A phenylalanine sits on a beta strand of the target, a DUF4783 domain-containing protein from Bacteroidota, with a tyrosine next door and charged side chains nearby. A helical minibinder of 92 residues lies across this site. All structures and binding effects here are computed, not measured, and may be mistaken.

Target sequence: MHLIFSLMTAIALSIGVGEIPYAAIERGFETNNPSEIVKYGKEKILINVLGKEGAYSQSQAGLILKDFFTKNPGSKFDFYFKGKESSDGSFAIGNYASRGQEFRVTVHFKKLGSDYKIESLTIENS

Starting binder: QNRIKKIVEKLLERFEEIIEEVKDADGEEKEVIEQMASQFLDLTEYIAKKADGGDDKDDDDDEELIQKLLQDAYRILRRIIQLIRRRRRLAA

That phenylalanine is the target's Phe81, which forms a nonpolar patch with Phe91 and Ile93. The binder's second helix covers the patch and reaches the target's Lys84 and His108, while its third helix runs past Tyr80, Arg104 and Glu124. Each mutant is built from, and compared with, the best design so far, called the reference. Mutations are always in the binder.

We begin with isoleucine in place of Leu43 and aspartate in place of Arg75. This mutant is expected to bind more tightly than the starting design. On the third helix, Arg75 holds a positive charge beside the target's Arg104, whereas aspartate forms a salt bridge with it. On the second, Ile43 keeps the target's Phe81 and Phe91 but lets go of Ile93, and the binder's Gln39 gains a hydrogen bond to the target's His108. Relieving the repulsion is a plausible cause, though neither mutation is tested alone. Both carry forward into the new reference.

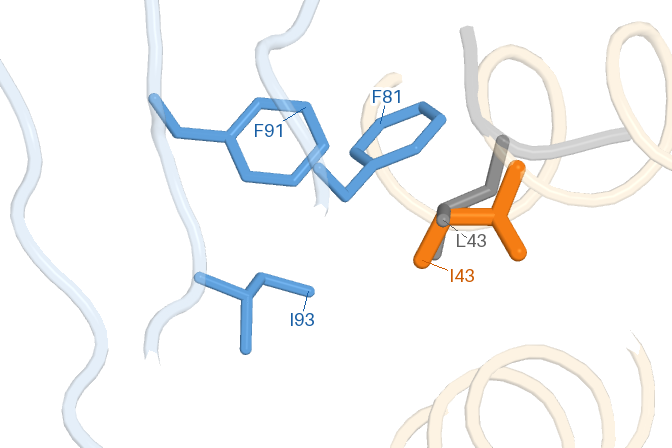
Isoleucine in place of Leu43, with the old side chain in gray, the new in orange, and the target's Phe81, Phe91 and Ile93 in blue. The close-ups each come from a single predicted structure, whose polar contacts are dashed; the description keeps to bonds found in a majority of the models.

With phenylalanine in place of Tyr46 and arginine in place of Lys68, we'd expect binding on par with the reference. Either ring at 46 rests on the target's Phe81, so the hydroxyl seems dispensable. Arg68 stays against the target's Tyr80, reaches Asn95 and pairs with Glu102, to no evident benefit. Neither mutation is kept.

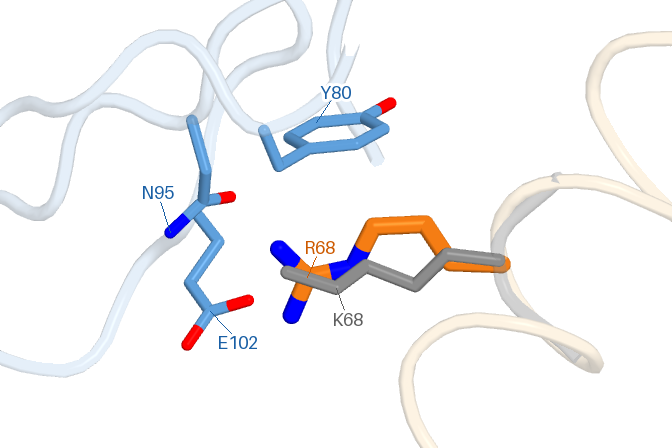
Arginine in place of Lys68, with the target's Tyr80, Asn95 and Glu102.

Given methionine in place of Ile43 and leucine in place of Tyr46, the binder is predicted to bind far less avidly. Both still touch the target's Phe81, and Met43 adds Ile93, but the binder's Asp42 loses the target's Phe91. Perhaps position 46 needs a flat ring, or flexible methionine fits less well; the pair cannot tell us which. The reference stands.

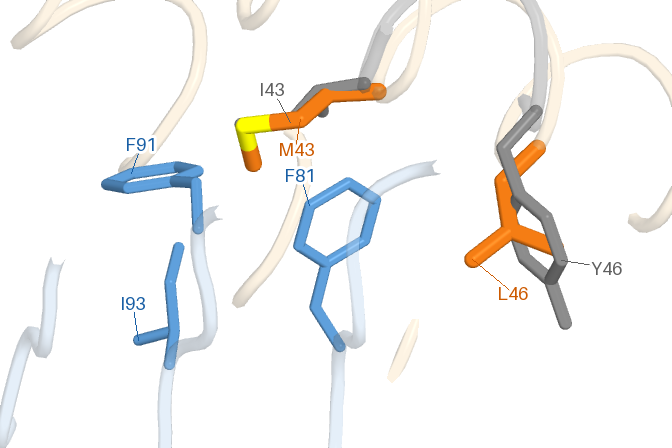
Methionine in place of Ile43 and leucine in place of Tyr46, with the target's Phe81, Phe91 and Ile93.

One would expect arginine in place of Lys68, on its own, to leave binding about as tight as before. It lies along the target's Tyr80 and extends to Asn95, this time without the salt bridge. Either long, basic side chain seems to serve, and lysine stays.

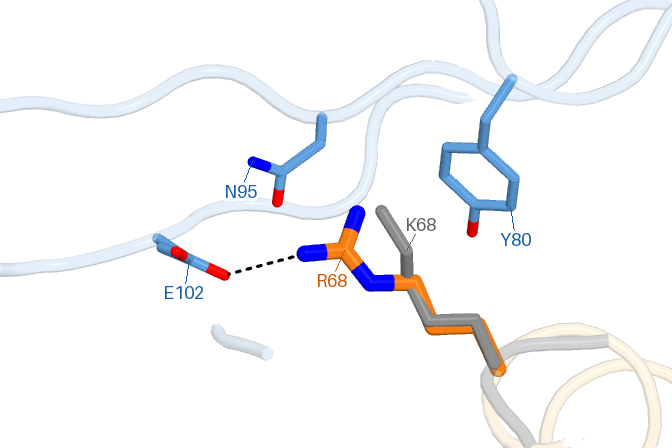
Arginine in place of Lys68, near the target's Tyr80, Asn95 and Glu102.

For threonine in place of Asp42 and glutamate in place of Asp72, we'd expect much weaker binding. Asp42 hydrogen-bonds to the backbone of the target's Lys84, and Asp72 to the target's Tyr80. Both bonds vanish, although Glu72 retains the salt bridge to the target's Arg104. The binder shifts, and its Glu45 parts from Lys84. Hydrogen bonds are sensitive to reach and angle, which may be why such modest changes cost so much. Both are dropped.

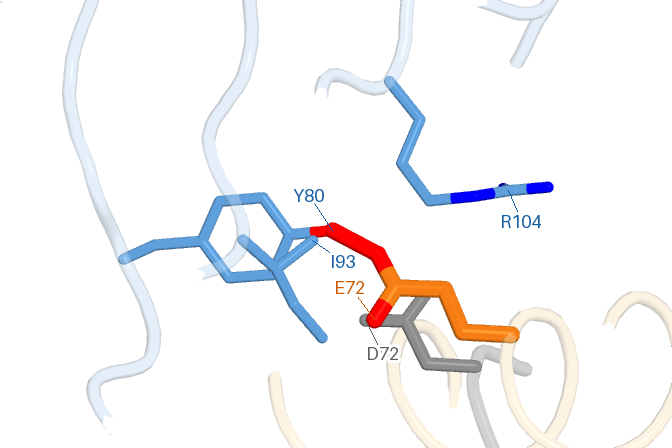
Glutamate in place of Asp72, with the target's Tyr80, Ile93 and Arg104.

With tyrosine in place of Gln35 and phenylalanine in place of Asp42, the modelled binder holds the target far more loosely. Tyr35 adds contact with the target's Leu46 and a hydrogen bond to its Glu119. Phe42 lies against the target's Phe81, Gly83, Lys84 and Phe91, but its ring cannot hydrogen-bond to the backbone. Again the binder moves and its Glu45 loses Lys84, suggesting that extra bulk is a poor trade for that polar anchor. The reference is unchanged.

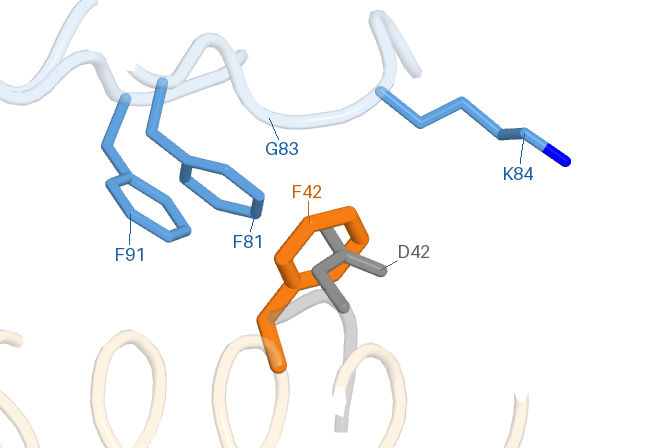
Phenylalanine in place of Asp42, with the target's Phe81, Gly83, Lys84 and Phe91.

One would expect the mutant with aspartate in place of Glu45 to bind just as tightly as the reference. The shorter acid still pairs with the target's Lys84, whose flexible side chain can probably accommodate either length. Glutamate remains.

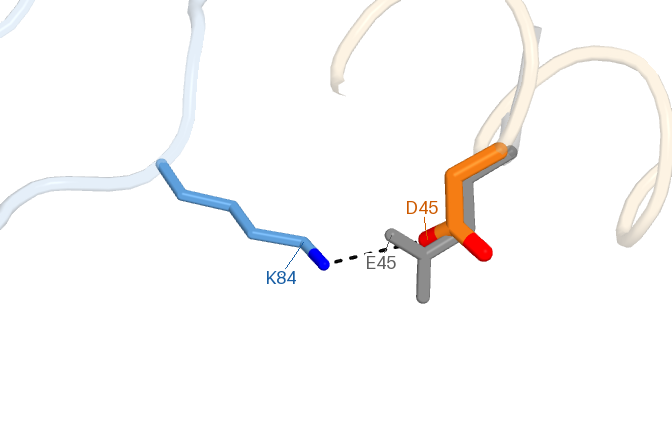
Aspartate in place of Glu45, with the target's Lys84.

For tyrosine in place of Ile43 and lysine in place of Gln71, predicted binding is much weaker. The mutant finds no reliable placement on the target, so its contacts cannot be read. Tyrosine may be too large for the spot where isoleucine meets the target's Phe81 and Phe91, and lysine brings positive charge to a position that grazes Arg104. Neither is adopted.

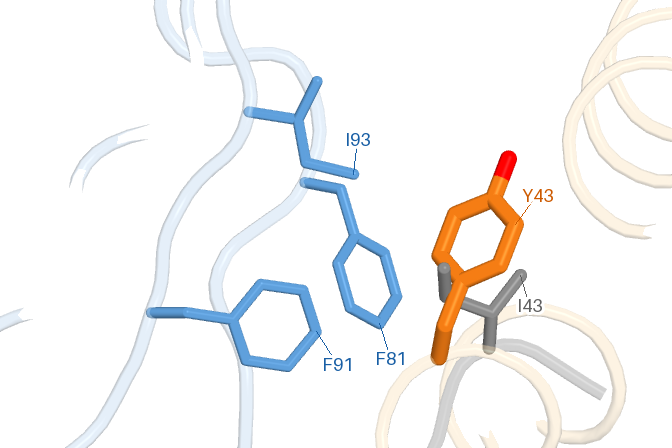
Tyrosine in place of Ile43, laid onto the earlier design's pose, with the target's Phe81, Phe91 and Ile93.

With methionine in place of Gln39, the binder is predicted to bind more avidly. Glutamine lies against the target's Phe91 and His108 and hydrogen-bonds to the latter. Methionine gives up the bond and stays against both rings. Since this is the only mutation, the gain belongs to it, probably because a pliable nonpolar chain suits these rings and is easier to remove from water than an amide. This mutant becomes the reference.

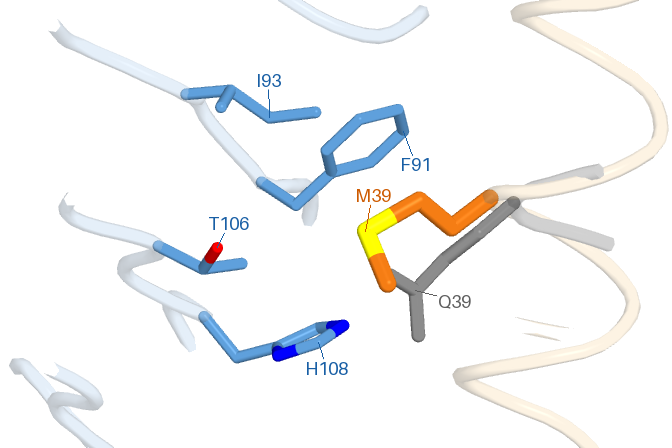
Methionine in place of Gln39, with the target's Phe91, Ile93, Thr106 and His108.

One would expect asparagine in place of Gln71, together with glutamine in place of Arg79, to make little difference to binding. Position 71 only brushes the target's Arg104 either way. At 79, a salt bridge to the target's Glu124 becomes a hydrogen bond, so a full charge appears unnecessary there. The reference stays.

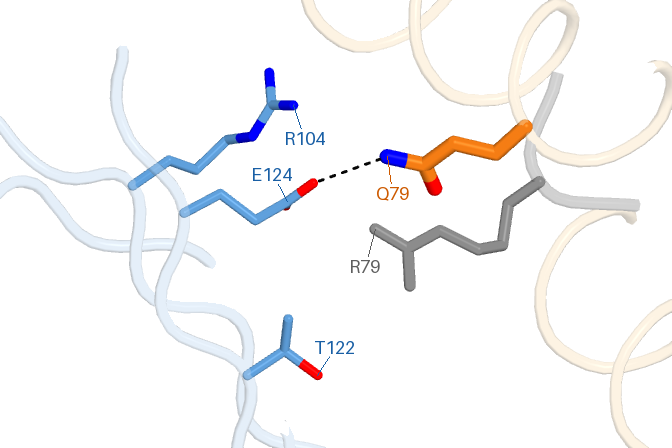
Glutamine in place of Arg79, with the target's Arg104, Thr122 and Glu124.

For methionine in place of Gln35, we'd expect binding to match the reference. Both side chains rest on the target's His108. The swap that helps at 39, one helical turn away, brings nothing here, perhaps because 35 lies farther from the nonpolar patch. Glutamine is retained.

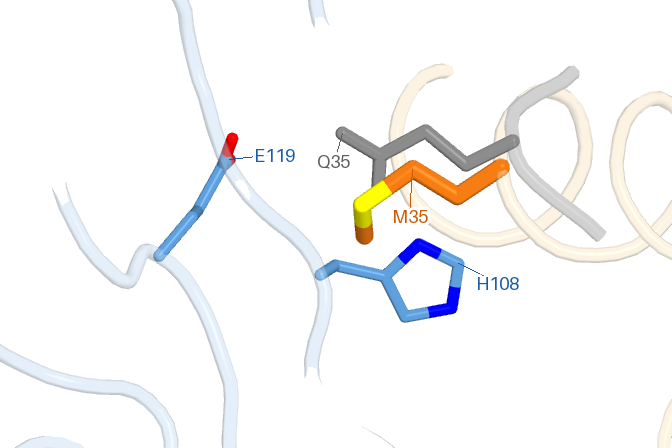
Methionine in place of Gln35, with the target's His108 and Glu119.

With methionine in place of Leu65 and lysine in place of Arg79, the binder is expected to bind much as before. Met65 makes only glancing contact with the target's Tyr80, on which leucine sits. Lys79 preserves the salt bridge to the target's Glu124 but comes near the like charge of Arg104. This pair is set aside.

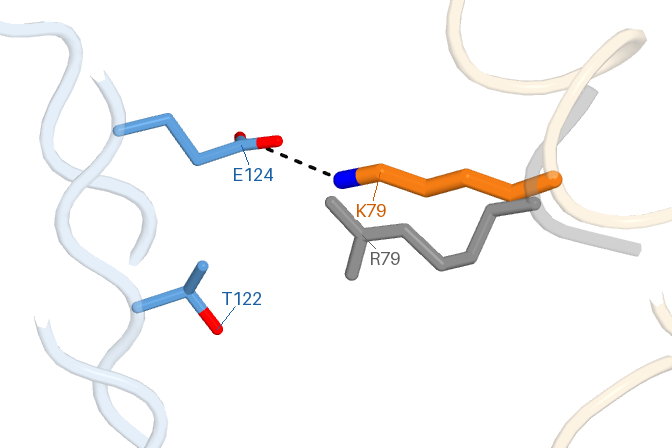
Lysine in place of Arg79, with the target's Thr122 and Glu124.

One would expect glutamine in place of Asp42, combined with lysine in place of Arg79, to tighten binding. Gln42 keeps the hydrogen bond to the backbone of the target's Lys84 and stays against Phe81 and Phe91, while Lys79 behaves as in the previous mutant. The contacts alone do not explain the gain. A neutral amide may sit more comfortably beside aromatic rings than a charged acid, but glutamine is never tested alone. Both mutations enter the reference.

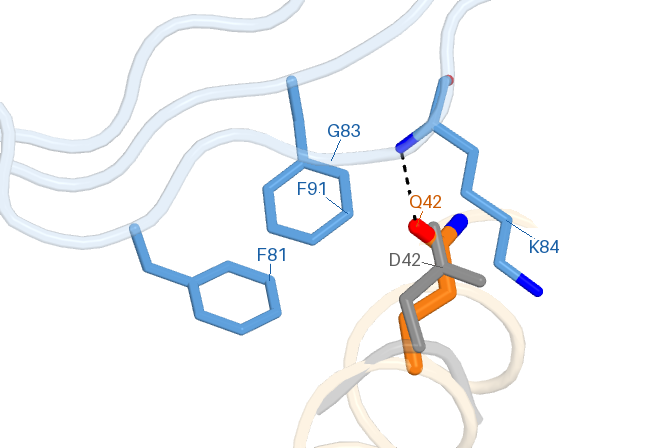
Glutamine in place of Asp42, with the target's Phe81, Gly83, Lys84 and Phe91.

For leucine in place of Met39 and glutamate in place of Ile43, we'd expect binding far weaker than the reference's. Leu39 leaves the target's His108 and settles on Phe81, Phe91 and Ile93, and the binder's Gln42 loses both phenylalanines. Glu43 still meets Phe81, pressing a charge onto a nonpolar surface. That is a likely penalty, though leucine may share the blame. Both are discarded.

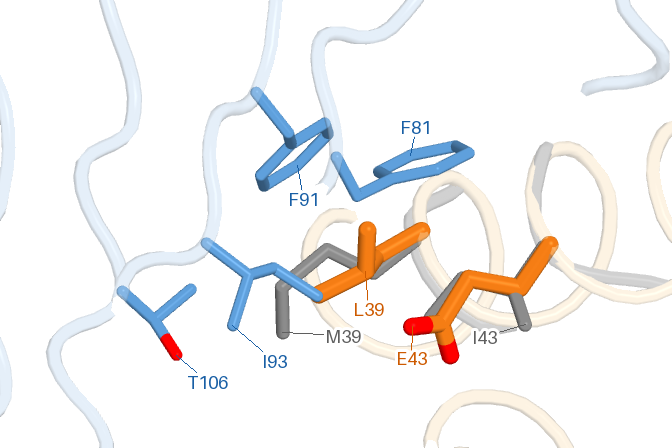
Leucine in place of Met39 and glutamate in place of Ile43, with the old binder laid onto the new pose and the target's Phe81, Phe91, Ile93 and Thr106.

With phenylalanine in place of Tyr46 and arginine in place of Lys68, now on the current reference, predicted binding is essentially unchanged. Phe46 keeps the target's Phe81, and Arg68 touches Tyr80 and Asn95. The intervening mutations have not made this pair useful, and it is left out.

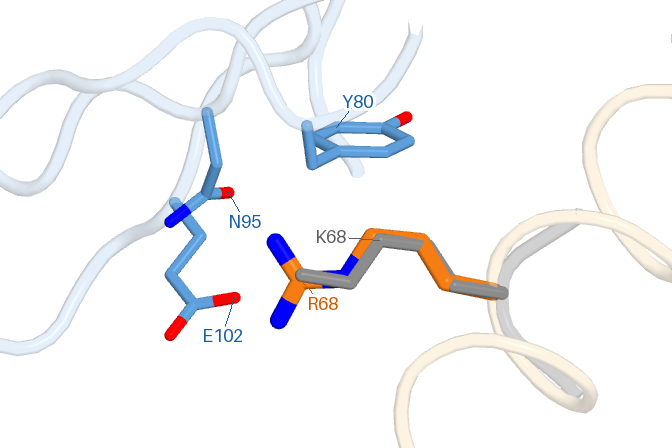
Arginine in place of Lys68, beside the target's Tyr80, Asn95 and Glu102.

One would expect histidine in place of Leu65 and glutamate in place of Leu69 to weaken binding greatly. These third-helix leucines cover the target's Tyr80, and Leu69 also meets Phe81. His65 makes no lasting contact, Glu69 keeps only Phe81, and the binder's Gln42 loses that ring. Polar side chains seem a poor cover for this aromatic surface, so the leucines stay.

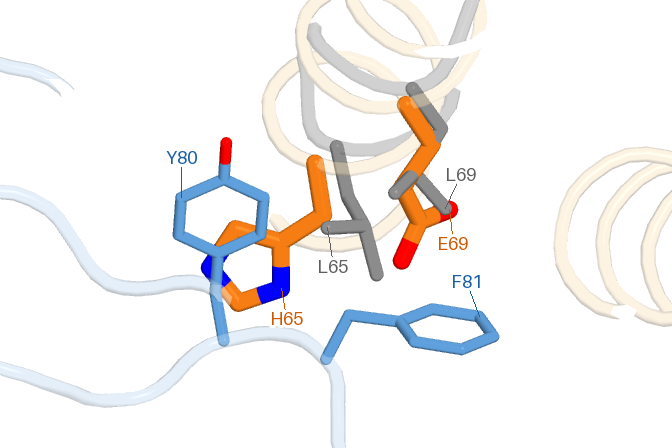
Histidine in place of Leu65 and glutamate in place of Leu69, with the target's Tyr80 and Phe81.

For isoleucine in place of both Leu65 and Leu69, we'd expect weaker binding. Ile69 keeps the target's Tyr80 and Phe81, while Ile65 hardly reaches Tyr80. Methionine's similarly light contact at 65 comes with no net loss, so the cause may instead be isoleucine's branch near the backbone, which changes its fit and favors helices less. The reference holds.

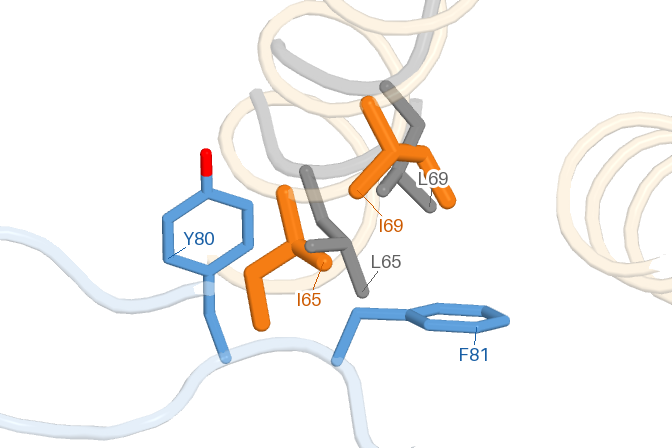
Isoleucine in place of Leu65 and Leu69, with the target's Tyr80 and Phe81.

With only arginine in place of Lys68, the mutant is predicted to bind just as the current reference does. Arginine touches the target's Tyr80 and Asn95 and again pairs with Glu102. An exposed salt bridge competes with water, which could explain why it adds so little. Lysine is kept.

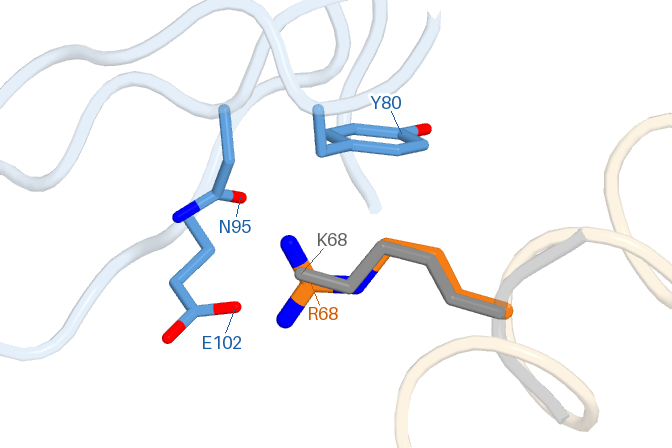
Arginine in place of Lys68, alongside the target's Tyr80, Asn95 and Glu102.

One would expect alanine in place of Val22 and aspartate in place of Gln71 to leave binding about the same. Position 22, on the first helix, has no steady contact with the target in either form. Asp71 loses glutamine's faint touch on the target's Arg104 and forms no salt bridge. Neither mutation is kept.

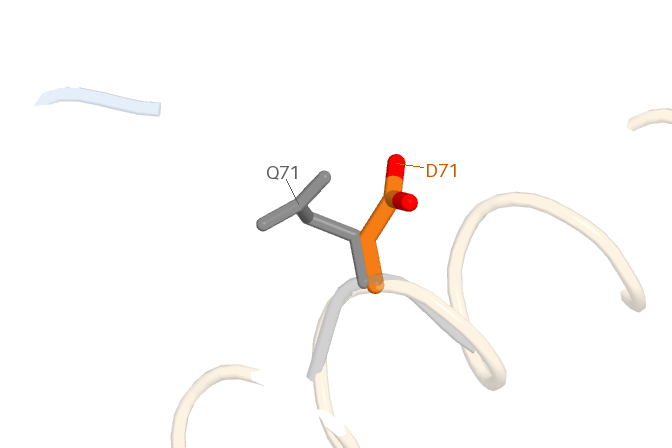
Aspartate in place of Gln71, with no target residue close enough to be drawn.

The best design overall carries Met39, Gln42, Ile43, Asp75 and Lys79. It is predicted to bind far better than the starting design, with a confidently modelled interface.

Final binder: QNRIKKIVEKLLERFEEIIEEVKDADGEEKEVIEQMASMFLQITEYIAKKADGGDDKDDDDDEELIQKLLQDAYDILRKIIQLIRRRRRLAA

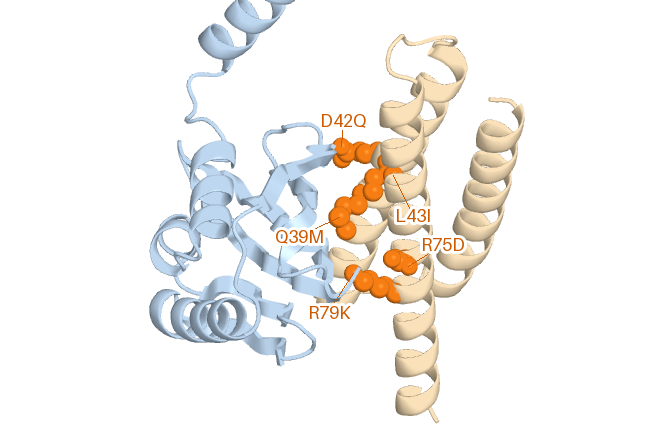
The whole final complex, with the target in pale blue, the binder in pale orange, and side chains that differ from the start as orange spheres.

The predictions favor a well-fitted nonpolar cover for the target's Tyr80, Phe81 and Phe91. On the binder, that means methionine at 39, isoleucine at 43, an aromatic ring at 46, and leucines at 65 and 69. Around it, they favor a side chain at 42 that can hydrogen-bond to the backbone of the target's Lys84, with glutamine in the best design, and an acid at 45 to meet that lysine's charge. Aspartates at 72 and 75 suit the target's Arg104, with Asp72 also bonding to Tyr80. Binder positions 35, 68 and 71 allow some latitude, as does 79, where each residue tried offers the target's Glu124 a polar partner.

Although the evidence comes from paired mutations, the predictions argue against a charge or large ring at binder position 43, polar residues or isoleucines at 65 and 69 together, arginine at 75, and changes that break the hydrogen bonds at 42 and 72.